Designing a minibinder for ribosome maturation factor RimM

The target is RimM from Candidatus Kinetoplastibacterium: MFDNSVPSDLIELAKVVSSYGVRGSLKVYPYSDNKETLLSVFDWWLSFCNCQAKQCQCNPIYKHYEITSSKNYNNFVIVNILGINTREESDKLRNSRIYVSRSLFPKPQEDEYYWVDLIGCKLYGISNCDSIFLGTVTDIFENGAHPILRVLNTNEDKHKEILIPFVKFYIDRIDLLNHEIFTSWSLEY

The starting binder is: VRRAKYEDPKTERERRRALIYLLMVLLEQGNMERLMRILEKHGISFSEFEREAEEFEKEIRRRQ

The two are predicted to dock like this:
């Protein structure tokens, strides 16, 4: 139990596509453009689901694996796992979902934030020492420029939506410890 | 896991570019009421927005 406890902060980052070669390597497909975390973290948790239903509700069973090497390969990552040395062994991991503890993510550079840390934050508008709850960050848009936060307030009969550019001109302060973001930007748009 | 840069647009051009991208997102959503309201507030005609949006897209393609 204490030696094999499953972290409570697991984030699914990738999927095992297949074995790679005959010596136990695995071909991994990272979701989105998030290879850096996979290449820098060596404690992974894998989970299987044997349900044939498209929308499975199984409780996942997570198993810890230690990664001994990882490298880029086109749109994939090739990995070796401690104790997995044959194709037969690596084939048993096909279609597993790959998780990493959020606490093990590389520290972001100054002025960088993980999307997973911004989603769920509460947005407050501030004016003259007053603050007003504006909503919760639900999505982030990005298309080759700065990100835009999508903030929804579901406490109204109509969902109020705020789209705010994620730049210092529009966002005054970010407090990740309290999951709060503050802006003095006008809401009259 | 995606990361977001928290940039400081120091020039009026950089701030204008941030606004244009927001407007392009609103246009993609079909939210014309909010798009036109923001354009009016900033004194930007729709045709001026269209030209700047095209320039924005060309710039993004060149960087890719």
């Amino acid at each position: 139990m204490f030696d094999n406890s499953v972290p409570s902060d697991l984030i699914e980052l990738a999927k095992v596509v297949s074995s790679y070669g005959v010596r136990g390597s695995l071909k991994v497909y990272p979701y989105s453009d998030n290879k850096e975390t996979l290449l820098s973290v060596f404690d992974w948790w894998l989970s299987f689901c044997n349900c044939q239903a498209k929308q499975c509700q199984c409780n996942p069973i997570y198993k810890h694996y230690e990664i001994t090497s990882s490298k880029n390969y086109n749109n994939f990552v090739i990995v070796n796992i401690l104790g997995i040395n044959t194709r037969e062994e690596s084939d048993k991991l096909r279609n597993s979902r790959i998780y990493v503890s959020r606490s093990l993510f590389p520290k972001p550079q100054e002025d960088e934030y993980y999307w997973v840390d911004l989603i769920g934050c509460k947005l407050y508008g501030i004016s003259n020492c007053d603050s007003i709850f504006l909503g919760t960050v639900t999505d982030i848009f990005e298309n080759g420029a700065h990100p835009i936060l999508r903030v929804l307030n579901t406490n109204e009969d109509k969902h109020k939506e705020i789209l705010i550019p994620f730049v210092k001109f529009y966002i005054d302060r970010i407090d990740l410890l309290n999951h709060e973001i503050f802006t003095s930007w006008s809401l009259e748009y | 896991v995606r990361r977001a840069k928290y940039e400081d647009p120091k020039t009026e051009r950089e701030r204008r570019r941030a606004l244009i991208y927001l407007l392009m997102v609103l246009l993609e959503q079909g939210n014309m009421e909010r798009l036109m309201r923001i354009l009016e507030k900033h004194g930007i005609s729709f045709s001026e927005f269209e030209r700047e949006a095209e320039e924005f897209e060309k710039e993004i393609r060149r960087r890719q």

All structures and outcomes here come from computed predictions, not measurements.

1. Problem: In the starting binder, V1 rests on target L13, F105 and Y114, Y21 lies against target N143, H146 and I148, and I60 meets target G144. What does V1M+Y21Q+I60V do? Solution: It is predicted to weaken binding, so the starting design stays. In the binder, M1 trades target L13 for V116, Q21 hydrogen-bonds to target N143 and H146, and V60 hardly reaches target G144. Losing the aromatic ring may cost more than the polar contacts repay, although no substitution is tested alone.

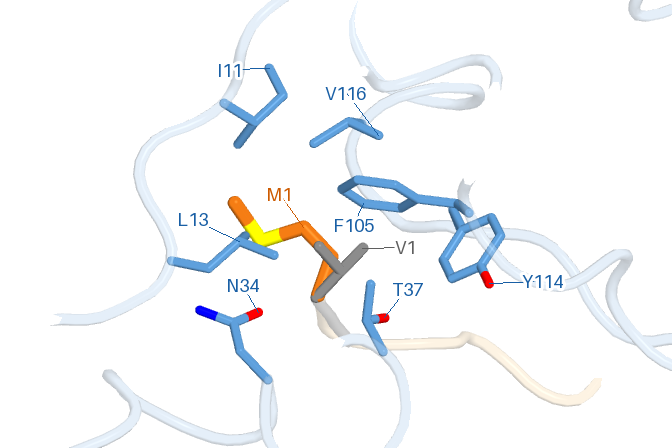
Binder V1M, with the old side chain gray, the new one orange, and target residues including L13, F105 and Y114 blue. Each close-up shows one of several predicted models, with close polar atoms joined by dashes; some don't hold up in repeat predictions, and the text doesn't count them.

2. Problem: Binder A4, on a short strand, pairs its backbone with target Y113 and touches target P147 and F166, while D8, in the following loop, touches target K168. How does A4M+D8E fare? Solution: Predicted binding weakens greatly, and the mutant is dropped. The binder cannot be placed reliably, so new contacts are unknown. Methionine may be too large for the space around the alanine methyl group.

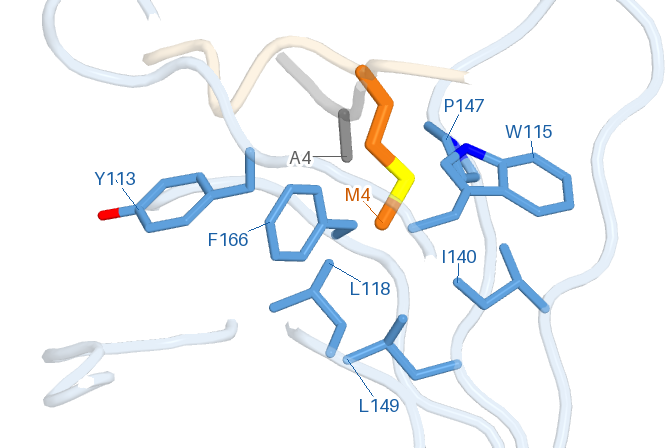
Binder A4M beside target Y113, W115, P147 and F166.

3. Problem: On the binder's second helix, R34 hydrogen-bonds to the backbone of target E161, and both R34 and I38 touch target Y189. What follows from D8Y+R34S+I38T, which also alters the loop beside target K168? Solution: This mutant is predicted to weaken binding sharply and is discarded. Its placement is too uncertain to explain why, though shortening both helix side chains could remove support.

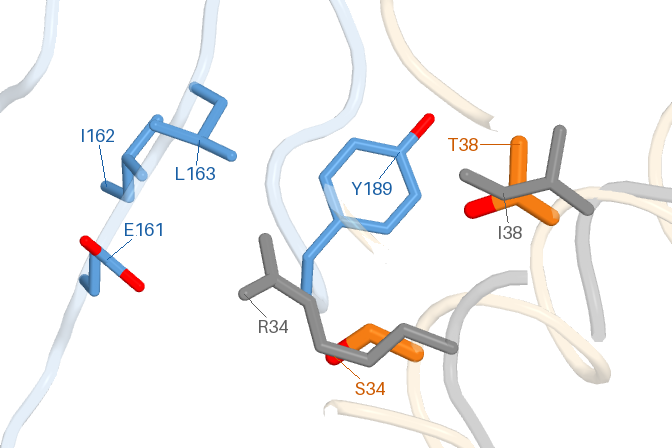
Binder R34S+I38T near target E161, L163 and Y189.

4. Problem: Binder Y6 sits among target Y113, F166, V167, I171 and I174, hydrogen-bonding to the I171 backbone, while binder K41 grazes target S186 and E188. What happens with Y6L+K41M? Solution: The pair is predicted to strengthen binding and becomes the best design so far. Binder L6 loses that hydrogen bond and the contact with target I174 but keeps its other neighbours, and binder M41 finds no stable partner. Leucine may therefore fit this largely hydrophobic pocket better than a ring does.

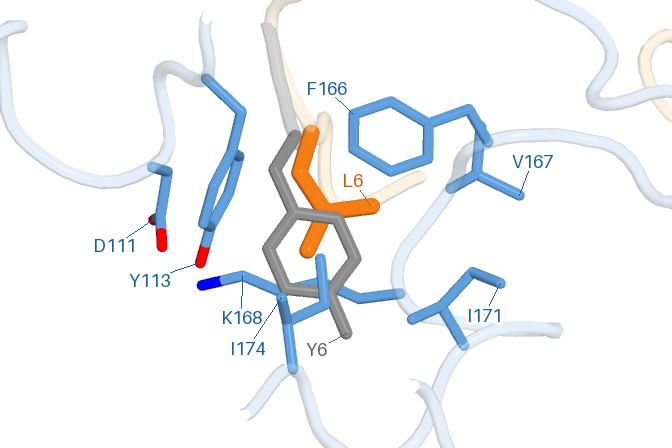
Binder Y6L among target Y113, F166, I171 and I174.

5. Problem: L22, on the binder's first helix, touches target L163 and P165, and binder R34 bonds to the backbone of target E161. What comes of L22V+R34E? Solution: Predicted binding strengthens, and both substitutions are carried forward. Binder V22 now also reaches target I148 and W185, while binder E34 makes no lasting contact. Binder L19, V25 and M41 gain contacts with target W185, L163 and S186, respectively, suggesting that the smaller valine lets the helices settle closer.

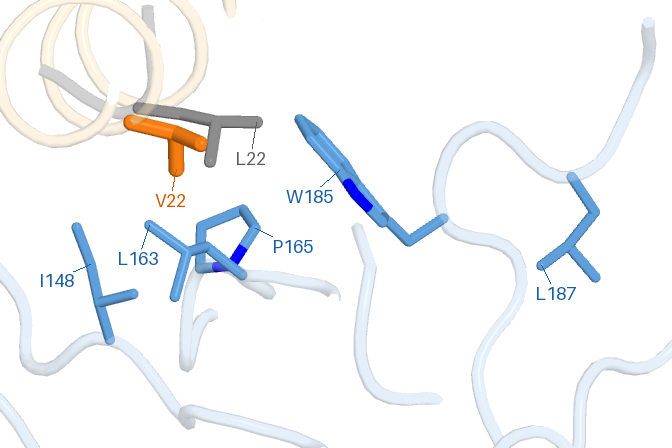
Binder L22V facing target I148, L163, P165 and W185.

6. Problem: Binder D8 touches target K168, M41 lies on target S186 and E188, and I60, on the third helix, skims target N143 and G144. How does D8W+M41I+I60E compare? Solution: It is predicted to weaken binding and is not kept. Binder W8 adds target F169, but I41 loses target E188 and E60 has no steady partner. Binder Y21 and V25 also lose target A145 and I148, respectively, so poorer seating of the first helix may outweigh the gains.

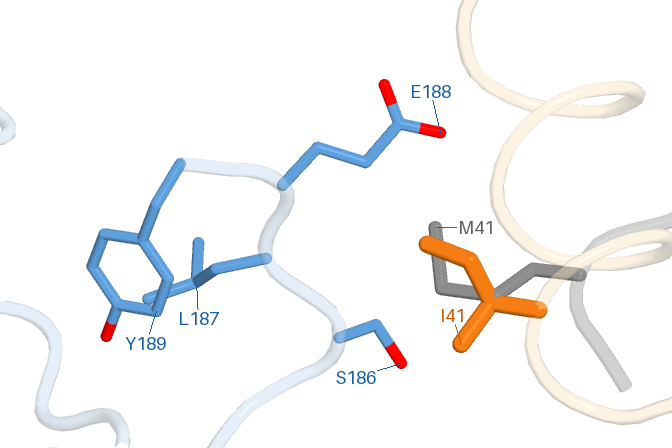
Binder M41I beside target S186, L187 and E188.

7. Problem: Binder R2 lies against target W115 and forms a salt bridge with target E142. Binder L26 touches target L163, and M41 meets target S186 and E188. What is the effect of R2N+L26A+M41L? Solution: Predicted binding is about the same, so the best design so far stands. Binder N2 keeps the backbone bond to target W115 and adds a hydrogen bond to target S32, perhaps offsetting the lost salt bridge. Binder A26 nearly leaves target L163, and L41 shifts to target L187 and E188.

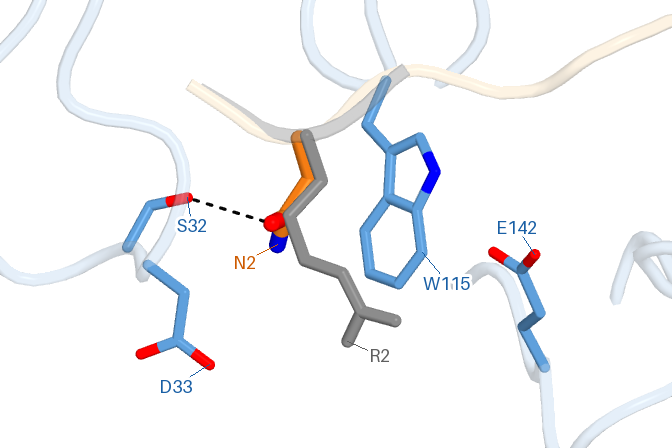
Binder R2N near target S32, W115 and E142.

8. Problem: Binder R2 engages target W115 and E142, whereas binder E33, on the second helix, has no regular partner. Does R2F+E33K matter? Solution: It leaves predicted binding essentially level and is not adopted. Binder F2 lies against target Y31, S32 and W115 with its backbone bond intact, and binder K33 stays unengaged. The backbone at position 2 seems to count for more than the charge.

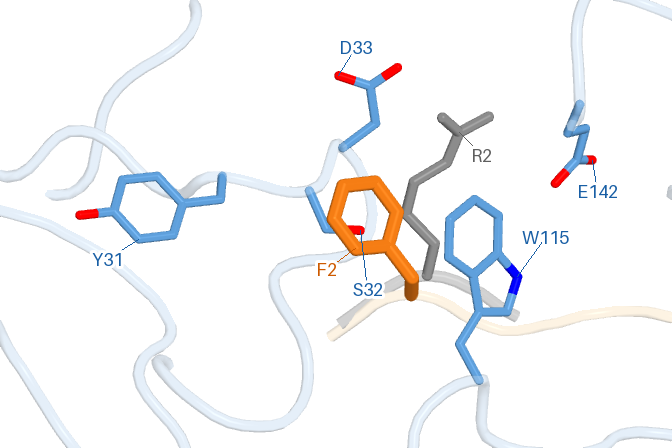
Binder R2F near target Y31, S32 and W115.

9. Problem: Binder L6 occupies the pocket by target Y113 and F166, R15 on the first helix touches target F169, and M41 touches target S186 and E188. Where does L6Y+R15L+M41Y lead? Solution: Binding is predicted to weaken, and the mutant is set aside. Binder Y6 regains its bond to target I171, L15 adds target Y170, and Y41 moves to target Y189. However, binder A4 loses target P147 and V25 loses target I148, hinting that the bulkier rings displace other parts of the binder.

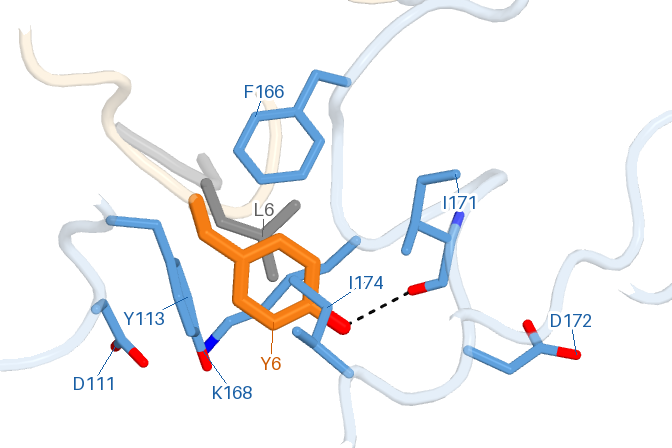
Binder L6Y among target Y113, F166, I171 and I174.

10. Problem: With binder R2 bridging to target E142 and binder A4 tucked against target P147 and F166, what does R2I+A4S change? Solution: Predicted binding hardly moves, and neither substitution is kept. Both positions retain their backbone bonds. Binder I2 gives up the salt bridge, while S4 exchanges alanine's packing for a hydrogen bond to target W115. Serine is probably small enough to be tolerated.

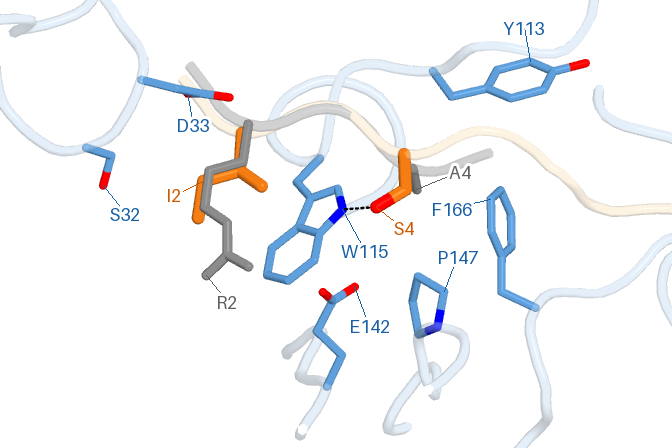
Binder R2I+A4S beside target Y113, W115, E142 and P147.

11. Problem: Binder R3, on the strand, rests on target Y114 and forms salt bridges with target E36 and E112, as R2 does with target E142. What about R2Y+R3I? Solution: No clear change in binding is predicted, so the best design so far remains. Binder Y2 contacts target S32 and W115, and I3 contacts target E112 and Y114. The salt bridges appear replaceable, perhaps helped by a new backbone pairing between binder V1 and target N34.

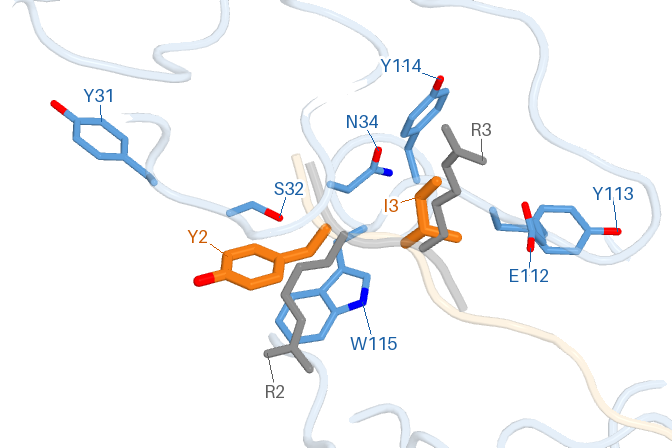
Binder R2Y+R3I beside target S32, E112, Y114 and W115.

12. Problem: Binder L6 sits by target Y113 and F166, E7 pairs its backbone with target K168, and E33 lacks a steady contact. How does L6F+E7D+E33I turn out? Solution: The combination is predicted to weaken binding and is dropped. Binder F6 adds target I174, while binder D7 keeps the backbone bond and I33 remains free. The contacts do not explain the loss, though it agrees with a preference for leucine over rings at position 6.

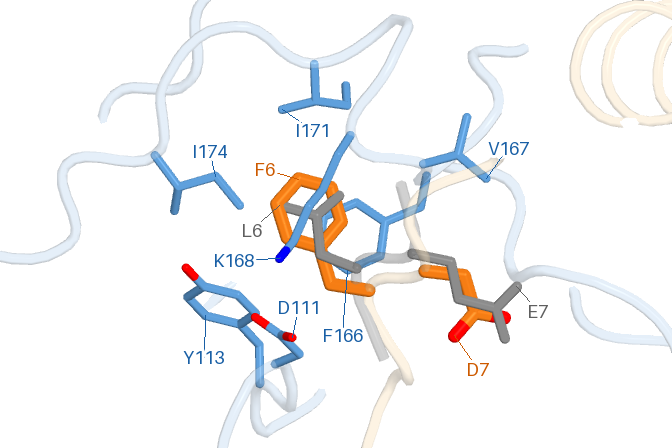
Binder L6F+E7D near target Y113, F166, K168 and I174.

13. Problem: Binder R3 bridges to target E36 and E112, E7 bonds to the backbone of target K168, and L26 touches target L163. What results from R3K+E7V+L26A? Solution: It is predicted to strengthen binding and becomes the best design so far. Binder K3 keeps both salt bridges and adds packing against target E112 and Y113. Binder V7 touches target H146 and gains a backbone bond to target F166, while A26 scarcely reaches target L163. Valine favours an extended backbone and may improve the pairing, but its contribution is not isolated.

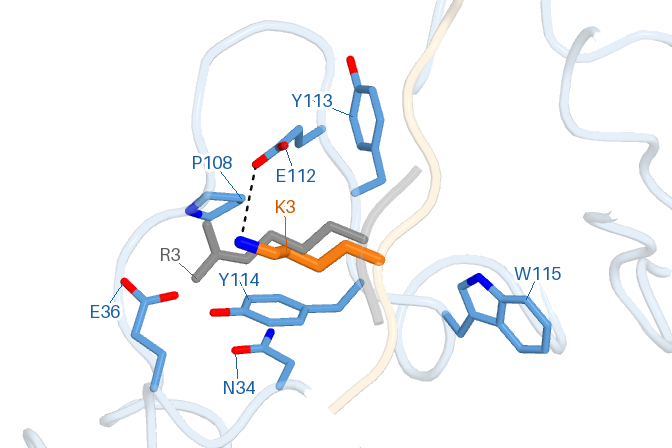
Binder R3K among target E36, E112, Y113 and Y114.

14. Problem: Binder V1 covers target L13, F105 and Y114, R2 lies on target W115, and H42, on the second helix, meets target W185. What does V1G+R2F+H42F bring? Solution: Predicted binding stays roughly unchanged, and the mutant is not retained. Binder G1 loses the packing but still bonds to target N34, F2 adds target S32, and F42 stays on target W185. Either valine contributes little or the phenylalanines compensate.

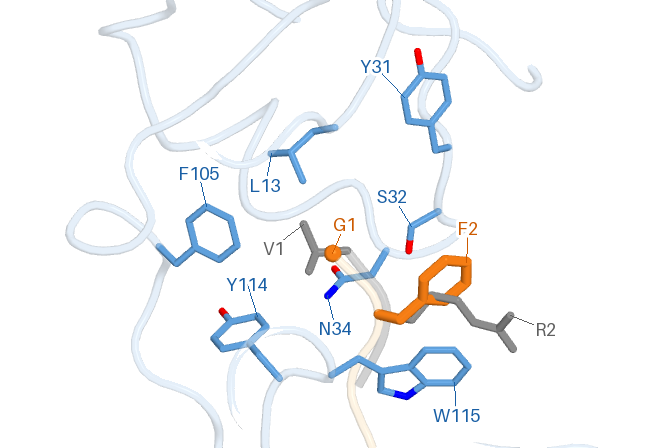
Binder V1G+R2F near target L13, S32, N34 and W115.

15. Problem: Binder A4 nestles against target P147 and F166, and Q29, on the first helix, brushes target F141, R150, E161 and L163. How does A4N+Q29Y do? Solution: It is predicted to weaken binding severely and is discarded. Binder N4 hydrogen-bonds to target W115 but loses target F166, and Y29 rests on target F141. Nearby, binder K3, L6 and V7 lose packing against target Y113, D111 and H146, respectively. Asparagine plausibly crowds the strand, though tyrosine may share the blame.

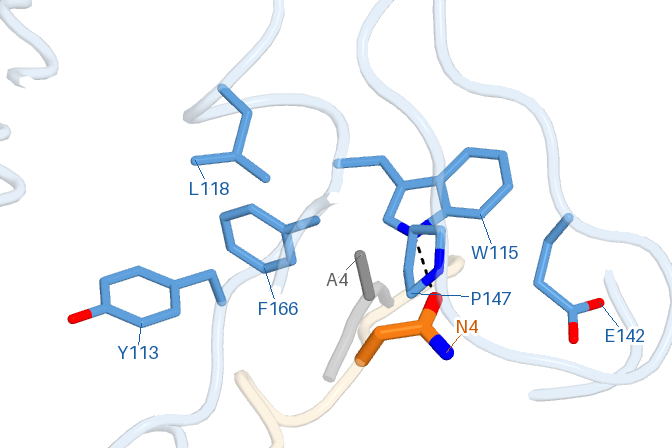
Binder A4N beside target Y113, W115, P147 and F166.

16. Problem: Binder L19, on the first helix, touches target W185, and M41 touches target S186 and L187. What should we expect of L19R+M41Q? Solution: Binding is predicted to be much the same, and neither substitution is carried forward. Binder R19 keeps target W185 and hydrogen-bonds to target Y170, while Q41 only grazes target L187 and E188. Arginine's long aliphatic stem may stand in for leucine.

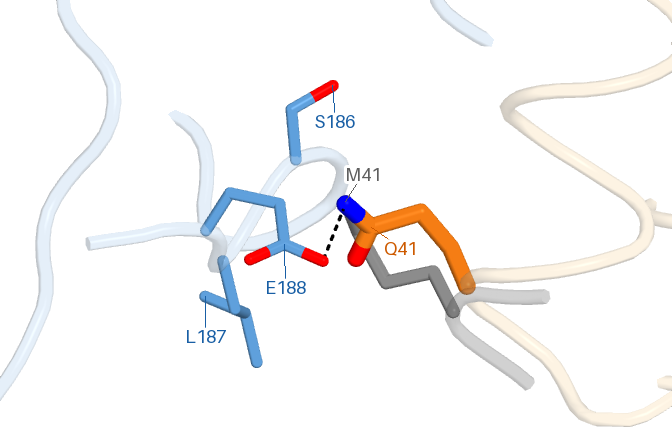
Binder M41Q beside target S186, L187 and E188.

The best design overall is mutant 13, which carries R3K+Y6L+E7V+L22V+L26A+R34E+K41M and is predicted to bind far more strongly than the start: VRKAKLVDPKTERERRRALIYVLMVALEQGNMEELMRILEMHGISFSEFEREAEEFEKEIRRRQ

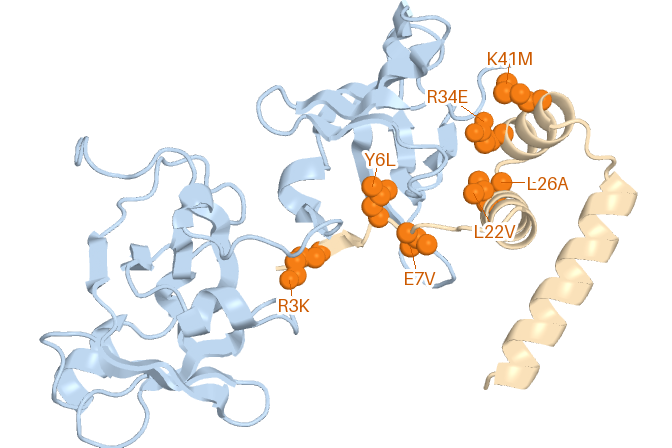
The final complex, with the target pale blue, the binder pale orange and side chains that differ from the start as orange spheres.

What does RimM want from a binder? The predictions favour an extended N-terminal segment in which binder positions 2, 4, 6 and 7 pair their backbones with target W115, Y113, D111, and F166 and K168, respectively. Within that segment they prefer alanine or serine at 4 and leucine at 6, in the pocket lined by target Y113, F166 and I171. Lysine at 3, facing target E36 and E112, and valine at 7, beside target H146, do well together. Position 2 accepts charged, polar, aliphatic or aromatic side chains.

On the binder's first helix, the favoured design lays Y21, V22 and V25 across target F141, H146, I148 and P165, a patch that appears to suit aromatic and compact nonpolar side chains. Binder L19, I38 and H42 gather around target W185, with M41 against target S186 and L187.

The predictions argue against larger residues at binder position 4, rings at 6, replacing D8, and trimming 34 and 38 together to small polar residues. These lessons are inferences, since every mutant combines substitutions, but they suggest that a close fit and intact backbone pairing matter more than added bulk.